# Side-chain replacements in a minibinder for a DUF3303 protein

The target is a bacterial DUF3303 domain-containing protein.

Target sequence: MRMMMKVSFPVEKANKALKEGMLQKTVMGFAETAKPEAVYFTTEYGKRTGLLFFEMNDSTMMPSLAEPFFQNLDAEVTWSPVMNLVDLKAGLEKSGKII

Starting binder sequence: SDDDEELDRLWERFKRRLQRLVDAFFAGEDDDDRIERLIQEFLDAADELEEAFEKDPDNRPRRFAFAFLLFFMMWQIDEWRRRREERKKKKKKQ

Computed backbone of the complex, before any changes:
Amino acid sequence: MRMMMKVSFPVEKANKALKEGMLQKTVMGFAETAKPEAVYFTTEYGKRTGLLFFEMNDSTMMPSLAEPFFQNLDAEVTWSPVMNLVDLKAGLEKSGKII
Amino acid sequence: SDDDEELDRLWERFKRRLQRLVDAFFAGEDDDDRIERLIQEFLDAADELEEAFEKDPDNRPRRFAFAFLLFFMMWQIDEWRRRREERKKKKKKQ
Repeated sequence: MRMMMKVSFPVEKANKALKEGMLQKTVMGFAETAKPEAVYFTTEYGKRTGLLFFEMNDSTMMPSLAEPFFQNLDAEVTWSPVMNLVDLKAGLEKSGKII
Repeated sequence: SDDDEELDRLWERFKRRLQRLVDAFFAGEDDDDRIERLIQEFLDAADELEEAFEKDPDNRPRRFAFAFLLFFMMWQIDEWRRRREERKKKKKKQ
């Protein structure tokens, strides 16, 4: 299942983690586990925010992906299943819709 | 392979230049010219690594970590430069 993990960082905790090398470790750990296909950056409510796109095989991935961001960065994490165009076409074909 | 060894070398240089810049930002360094040089060295290392990633599209973990860390450092660099301009203005008012 294609997933977007949205991560928002408090400035002070993220700066501390950067200084201590913990931001680097957290990001590299996510990279190795999720092997994300894309990342986008934005701001939400004044916080630096990452939009991380990856394949989630099952929900047992969720603690290993999110806990490092909670513990090391005091981040806010939300989840959204998403579709690219290939996913949408396949879903409509399964439902009997014309593509 | 030679491409894998080059990517490893550039990756390690990027991490070293990142850490040097981070250490300078948080150590209370007051040599603005030295910090600007560290910024340029970091950005040069980032440019070289980005070019290397274009030749190796399958290295998703490092490409992601690179983008994420560069994003954070660009904001840190911008904030440091803004604070420097504020310090210059305060000195001129004296």

However plausible they look, all structures and binding effects here are computed predictions, not measurements.

## F26D

What verdict would you give F26D for binding the target?

Prediction: Unfavourable; modelled binding goes down. In binder helix 1, Phe26 lies against target Asn15, Leu18 and Lys19. Aspartate reaches only Lys19, forming a salt bridge that apparently cannot repay the lost packing. The starting design remains the incumbent, the best so far.

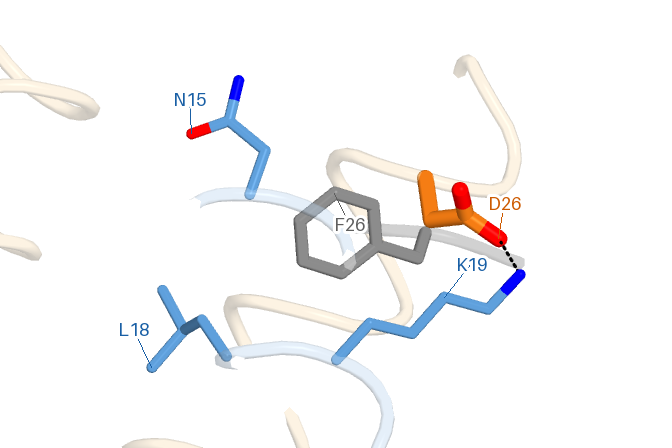
F26D beside target Asn15, Leu18 and Lys19, with the old side chain gray, the new one orange and target residues blue. Here and below, any dashes link polar atoms that lie close in one sampled model; the description keeps to bonds found in a majority of the models.

## L18R and F72Q

How would L18R with F72Q change the interaction?

Prediction: They would weaken it greatly. Binder Leu18, in helix 1, only grazes target Gln24, while Phe72, in helix 3, rests on target Ala14 and Leu23. The candidate cannot be placed reliably on the target. Polar glutamine may suit that nonpolar patch poorly, but either replacement could be responsible.

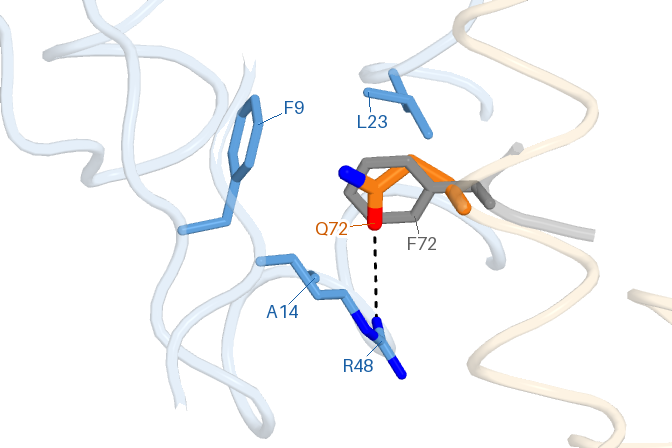
F72Q with target Phe9, Ala14, Leu23 and Arg48.

## R60P and P61A

Assume R60P and P61A are introduced. Is binding predicted to drop?

Prediction: Yes, it is predicted to drop. In helix 3, proline gives up Arg60's contact with target Glu37, and Ala61 keeps target Ala31 but loses Glu32. Both new side chains are smaller, so reduced contact from either may explain the decline.

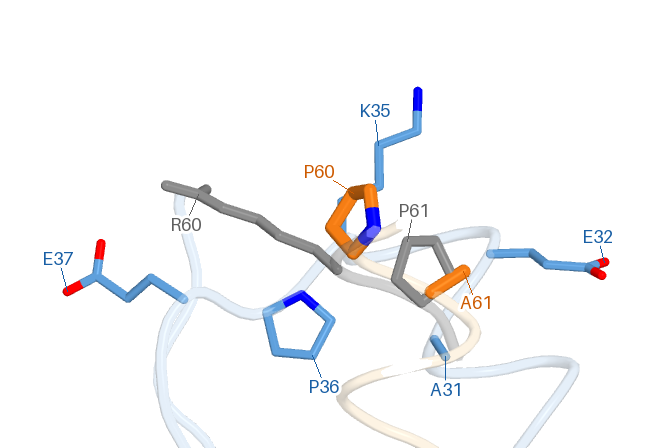
R60P and P61A with target Ala31, Glu32, Lys35 and Glu37.

## F64L and M73F

What is your verdict on F64L with M73F?

Prediction: Very unfavourable; computed binding falls steeply. In helix 3, Phe64 nestles among target Val27, Phe30, Ala31, Pro36, Val39 and Leu52, and Met73 meets target Leu18. No dependable bound arrangement emerges. Leucine may underfill the hydrophobic pocket, or the new ring may crowd its neighbours.

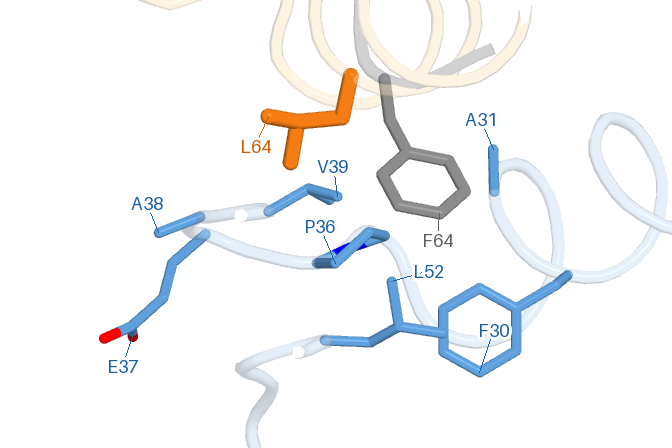
F64L with target Phe30, Ala31, Pro36, Val39 and Leu52.

## Q76R

How would Q76R change the interaction with the target?

Prediction: It would weaken it. Gln76, in helix 3, hydrogen-bonds to target Asn15 and leans on target Leu18. Arginine merely brushes Asn15, suggesting that the longer, charged side chain fits less well in this setting.

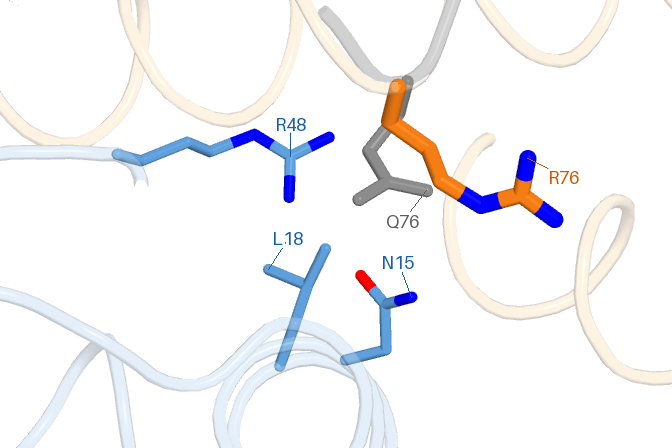
Q76R with target Asn15, Leu18 and Arg48.

## F26E

Assume F26E is introduced. Is binding predicted to drop?

Prediction: Yes, a large drop is expected. Glutamate removes the ring covering target Asn15, Leu18 and Lys19, and the binder's placement becomes uncertain. Both acidic replacements fare poorly, pointing to a need for nonpolar surface, although the contacts do not explain why glutamate costs more.

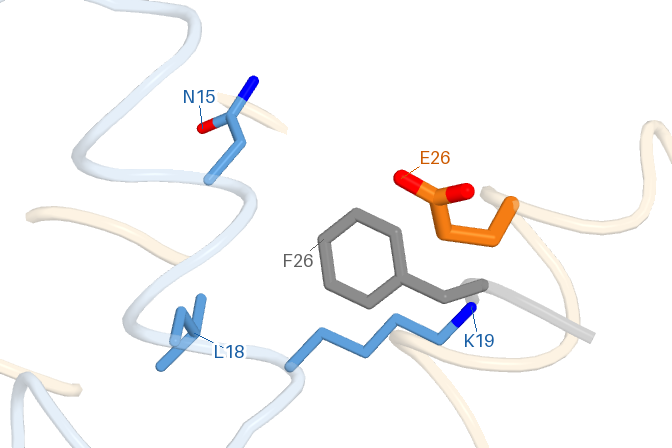
F26E with target Asn15, Leu18 and Lys19.

## V22Q and A67L

What verdict would you give V22Q with A67L?

Prediction: Strongly unfavourable; modelled binding plunges. Val22, in helix 1, contacts target Leu18, and Ala67, in helix 3, skims target Val39 and Phe41. The candidate yields no trustworthy complex. Added polarity at 22 and added bulk at 67 are both possible causes.

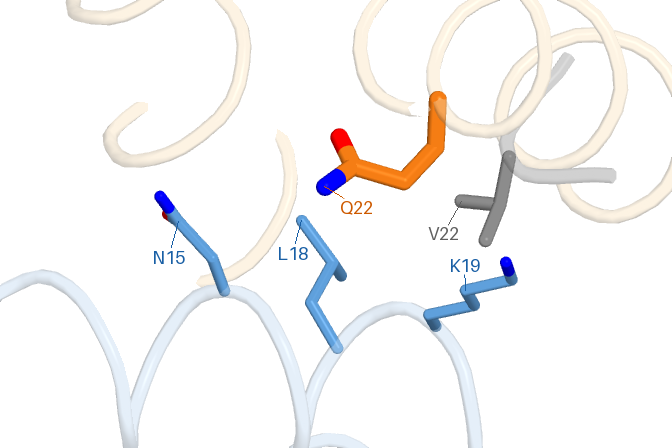
V22Q with target Asn15, Leu18 and Lys19.

## F72M

How would F72M change the interaction?

Prediction: It would strengthen it. Methionine keeps phenylalanine's contact with target Leu23 and trades Ala14 for Phe9 and Arg48. Nearby, binder Phe68 gains target Phe69, though binder Glu79 loses its salt bridge to Arg48. A flexible, nonpolar chain may follow this surface better than a rigid ring. This candidate becomes the incumbent.

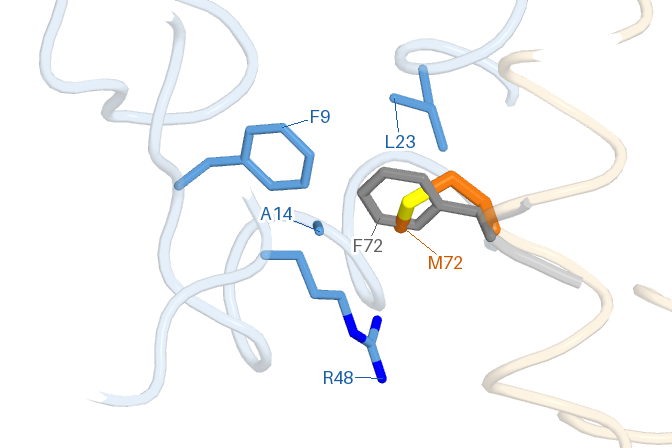
F72M with target Phe9, Ala14, Leu23 and Arg48.

## Q76R on the F72M design

Assume Q76R is introduced now. Is binding predicted to drop?

Prediction: Yes, it is predicted to drop sharply. Arginine again forfeits the hydrogen bond to target Asn15 and the contact with Leu18. Binder Phe68 also parts from target Phe69, which may contribute to the larger penalty.

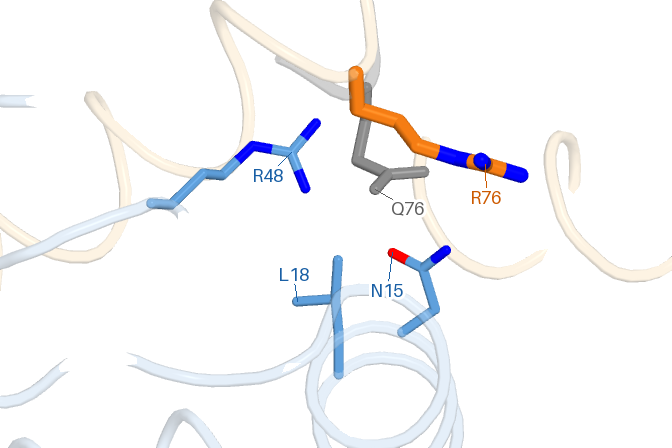
Q76R near target Asn15, Leu18 and Arg48.

## A65L

What is your verdict on A65L?

Prediction: Unfavourable; computed binding goes down. Ala65, in helix 3, scarcely reaches target Val27, Met28 and Ala31, whereas leucine presses against Gln24, Val27 and Met28. However, binder Phe26, Arg60 and Phe68 lose target Leu18, Glu37 and Phe69, respectively. The extra bulk may shift the binder, offsetting the contacts gained.

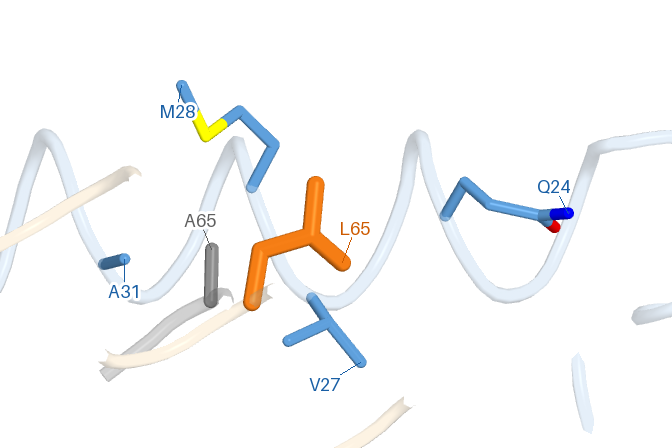
A65L with target Gln24, Val27, Met28 and Ala31.

## V22L

How would V22L change the interaction?

Prediction: It would weaken it. Like valine, leucine touches target Leu18, but binder Phe26 no longer does. The longer side chain may keep its aromatic neighbour from their shared partner.

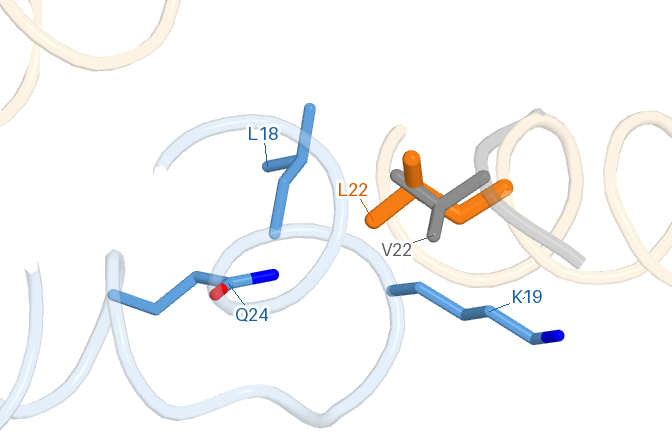
V22L with target Leu18, Lys19 and Gln24.

## F68L

Assume F68L is introduced. Is binding predicted to drop?

Prediction: Yes, a steep drop is expected. Phe68, in helix 3, sits among target Phe9, Val27, Phe41 and Phe69. With leucine, no reliable binding position is found. This aromatic-rich site probably needs the ring's size and flat face as well as its hydrophobicity.

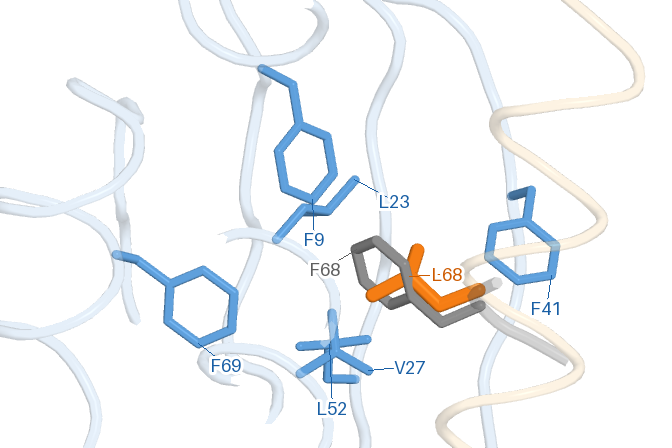
F68L with target Phe9, Val27, Phe41 and Phe69.

## D23N and K91G

What verdict would you give D23N with K91G?

Prediction: Neutral; modelled binding is roughly flat. Neither binder position 23 in helix 1 nor 91 in helix 3 consistently meets the target, before or after, which probably explains the indifference. Neither replacement is kept.

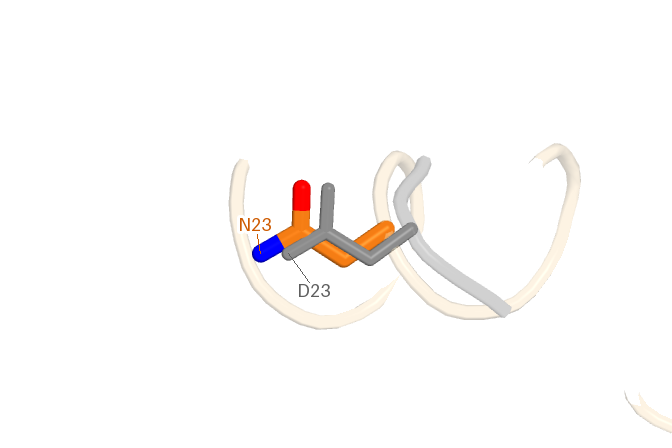
D23N, with no target residue close enough to be drawn.

## A67D

How would A67D change the interaction?

Prediction: It would weaken it. Aspartate, like alanine, only skims target Val39 and Phe41, and binder Arg60 loses target Glu37. A larger, charged group is probably costly beside these nonpolar residues.

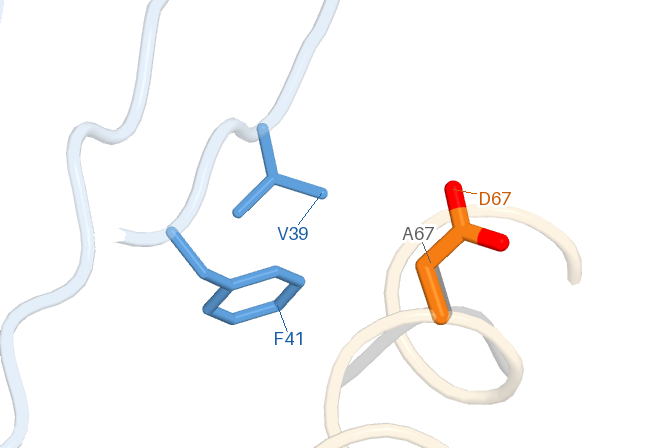
A67D with target Val39 and Phe41.

## P61V and L69F

Assume P61V and L69F are introduced. Is binding predicted to drop?

Prediction: No, it is predicted to rise. In helix 3, the incumbent's Pro61 meets target Ala31 and Lys35, while valine meets Ala31 and Glu32. Binder Leu69 rests on target Gln24, and phenylalanine extends that contact to Val27 and Met28. Broader hydrophobic coverage may help, but neither replacement can be credited alone. Both join F72M in the new incumbent.

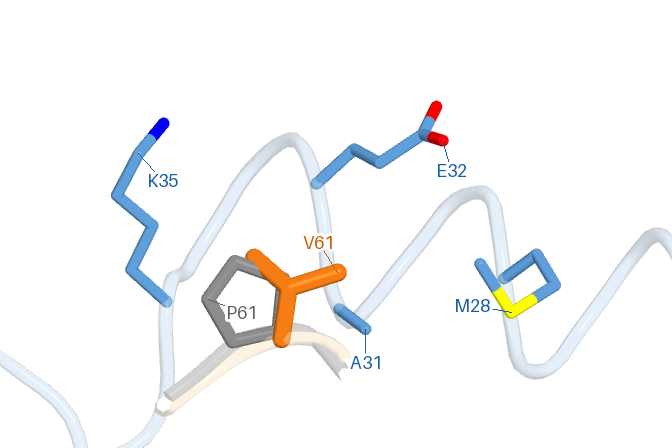
P61V with target Met28, Ala31, Glu32 and Lys35.

## W75H and Q76R

What is your verdict on W75H with Q76R?

Prediction: Neutral; computed binding stays about level. Trp75, in helix 3, covers target Thr43 and Arg48, while histidine retains only Arg48. Arg76 loses glutamine's hydrogen bond and just grazes target Asn15 and Leu18. These contacts do not explain why Q76R is tolerated here. The incumbent stays.

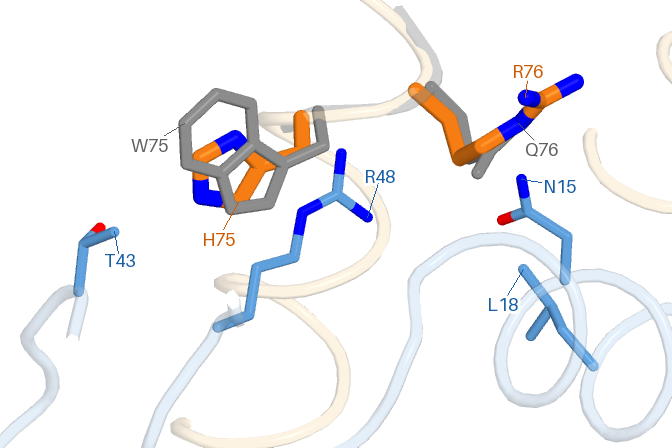
W75H and Q76R with target Asn15, Leu18, Thr43 and Arg48.

## What this target wants from a binder

The best design carries P61V, L69F and F72M, and is predicted to bind far better than the start, with a confidently modelled interface.

Final binder sequence: SDDDEELDRLWERFKRRLQRLVDAFFAGEDDDDRIERLIQEFLDAADELEEAFEKDPDNRVRRFAFAFFLFMMMWQIDEWRRRREERKKKKKKQ

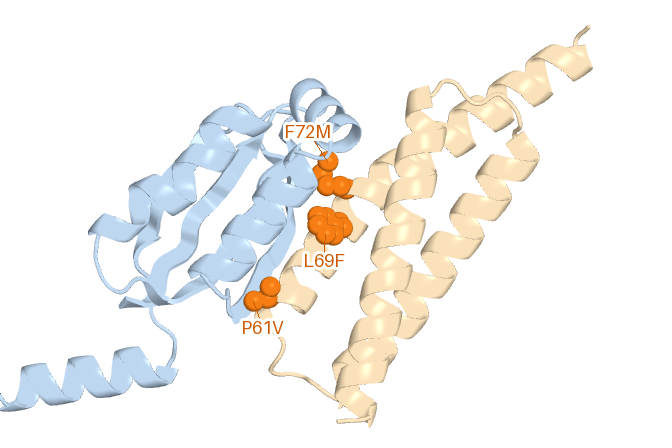
The final complex, with the target pale blue, the binder pale orange and side chains that differ from the start as orange spheres.

The predictions favour a broad hydrophobic face on binder helix 3. Phe64 fills the pocket around target Phe30 and Val39, Phe68 meets target Phe9 and Phe41, and flexible Met72 reaches target Phe9 and Leu23. Val61 and Phe69 are favoured as a pair along the target helix spanning Gln24 to Glu32.

Around target Leu18, the predictions favour compact Val22 and aromatic Phe26 on binder helix 1. Binder Gln76, hydrogen-bonded to target Asn15, is the safer choice, although arginine is tolerated alongside His75 in the final background.

They disfavour acidic residues at binder positions 26 and 67, and leucine at 22, 65 or 68. A new salt bridge or extra bulk appears to be a poor bargain when it displaces the existing aromatic packing around target Leu18.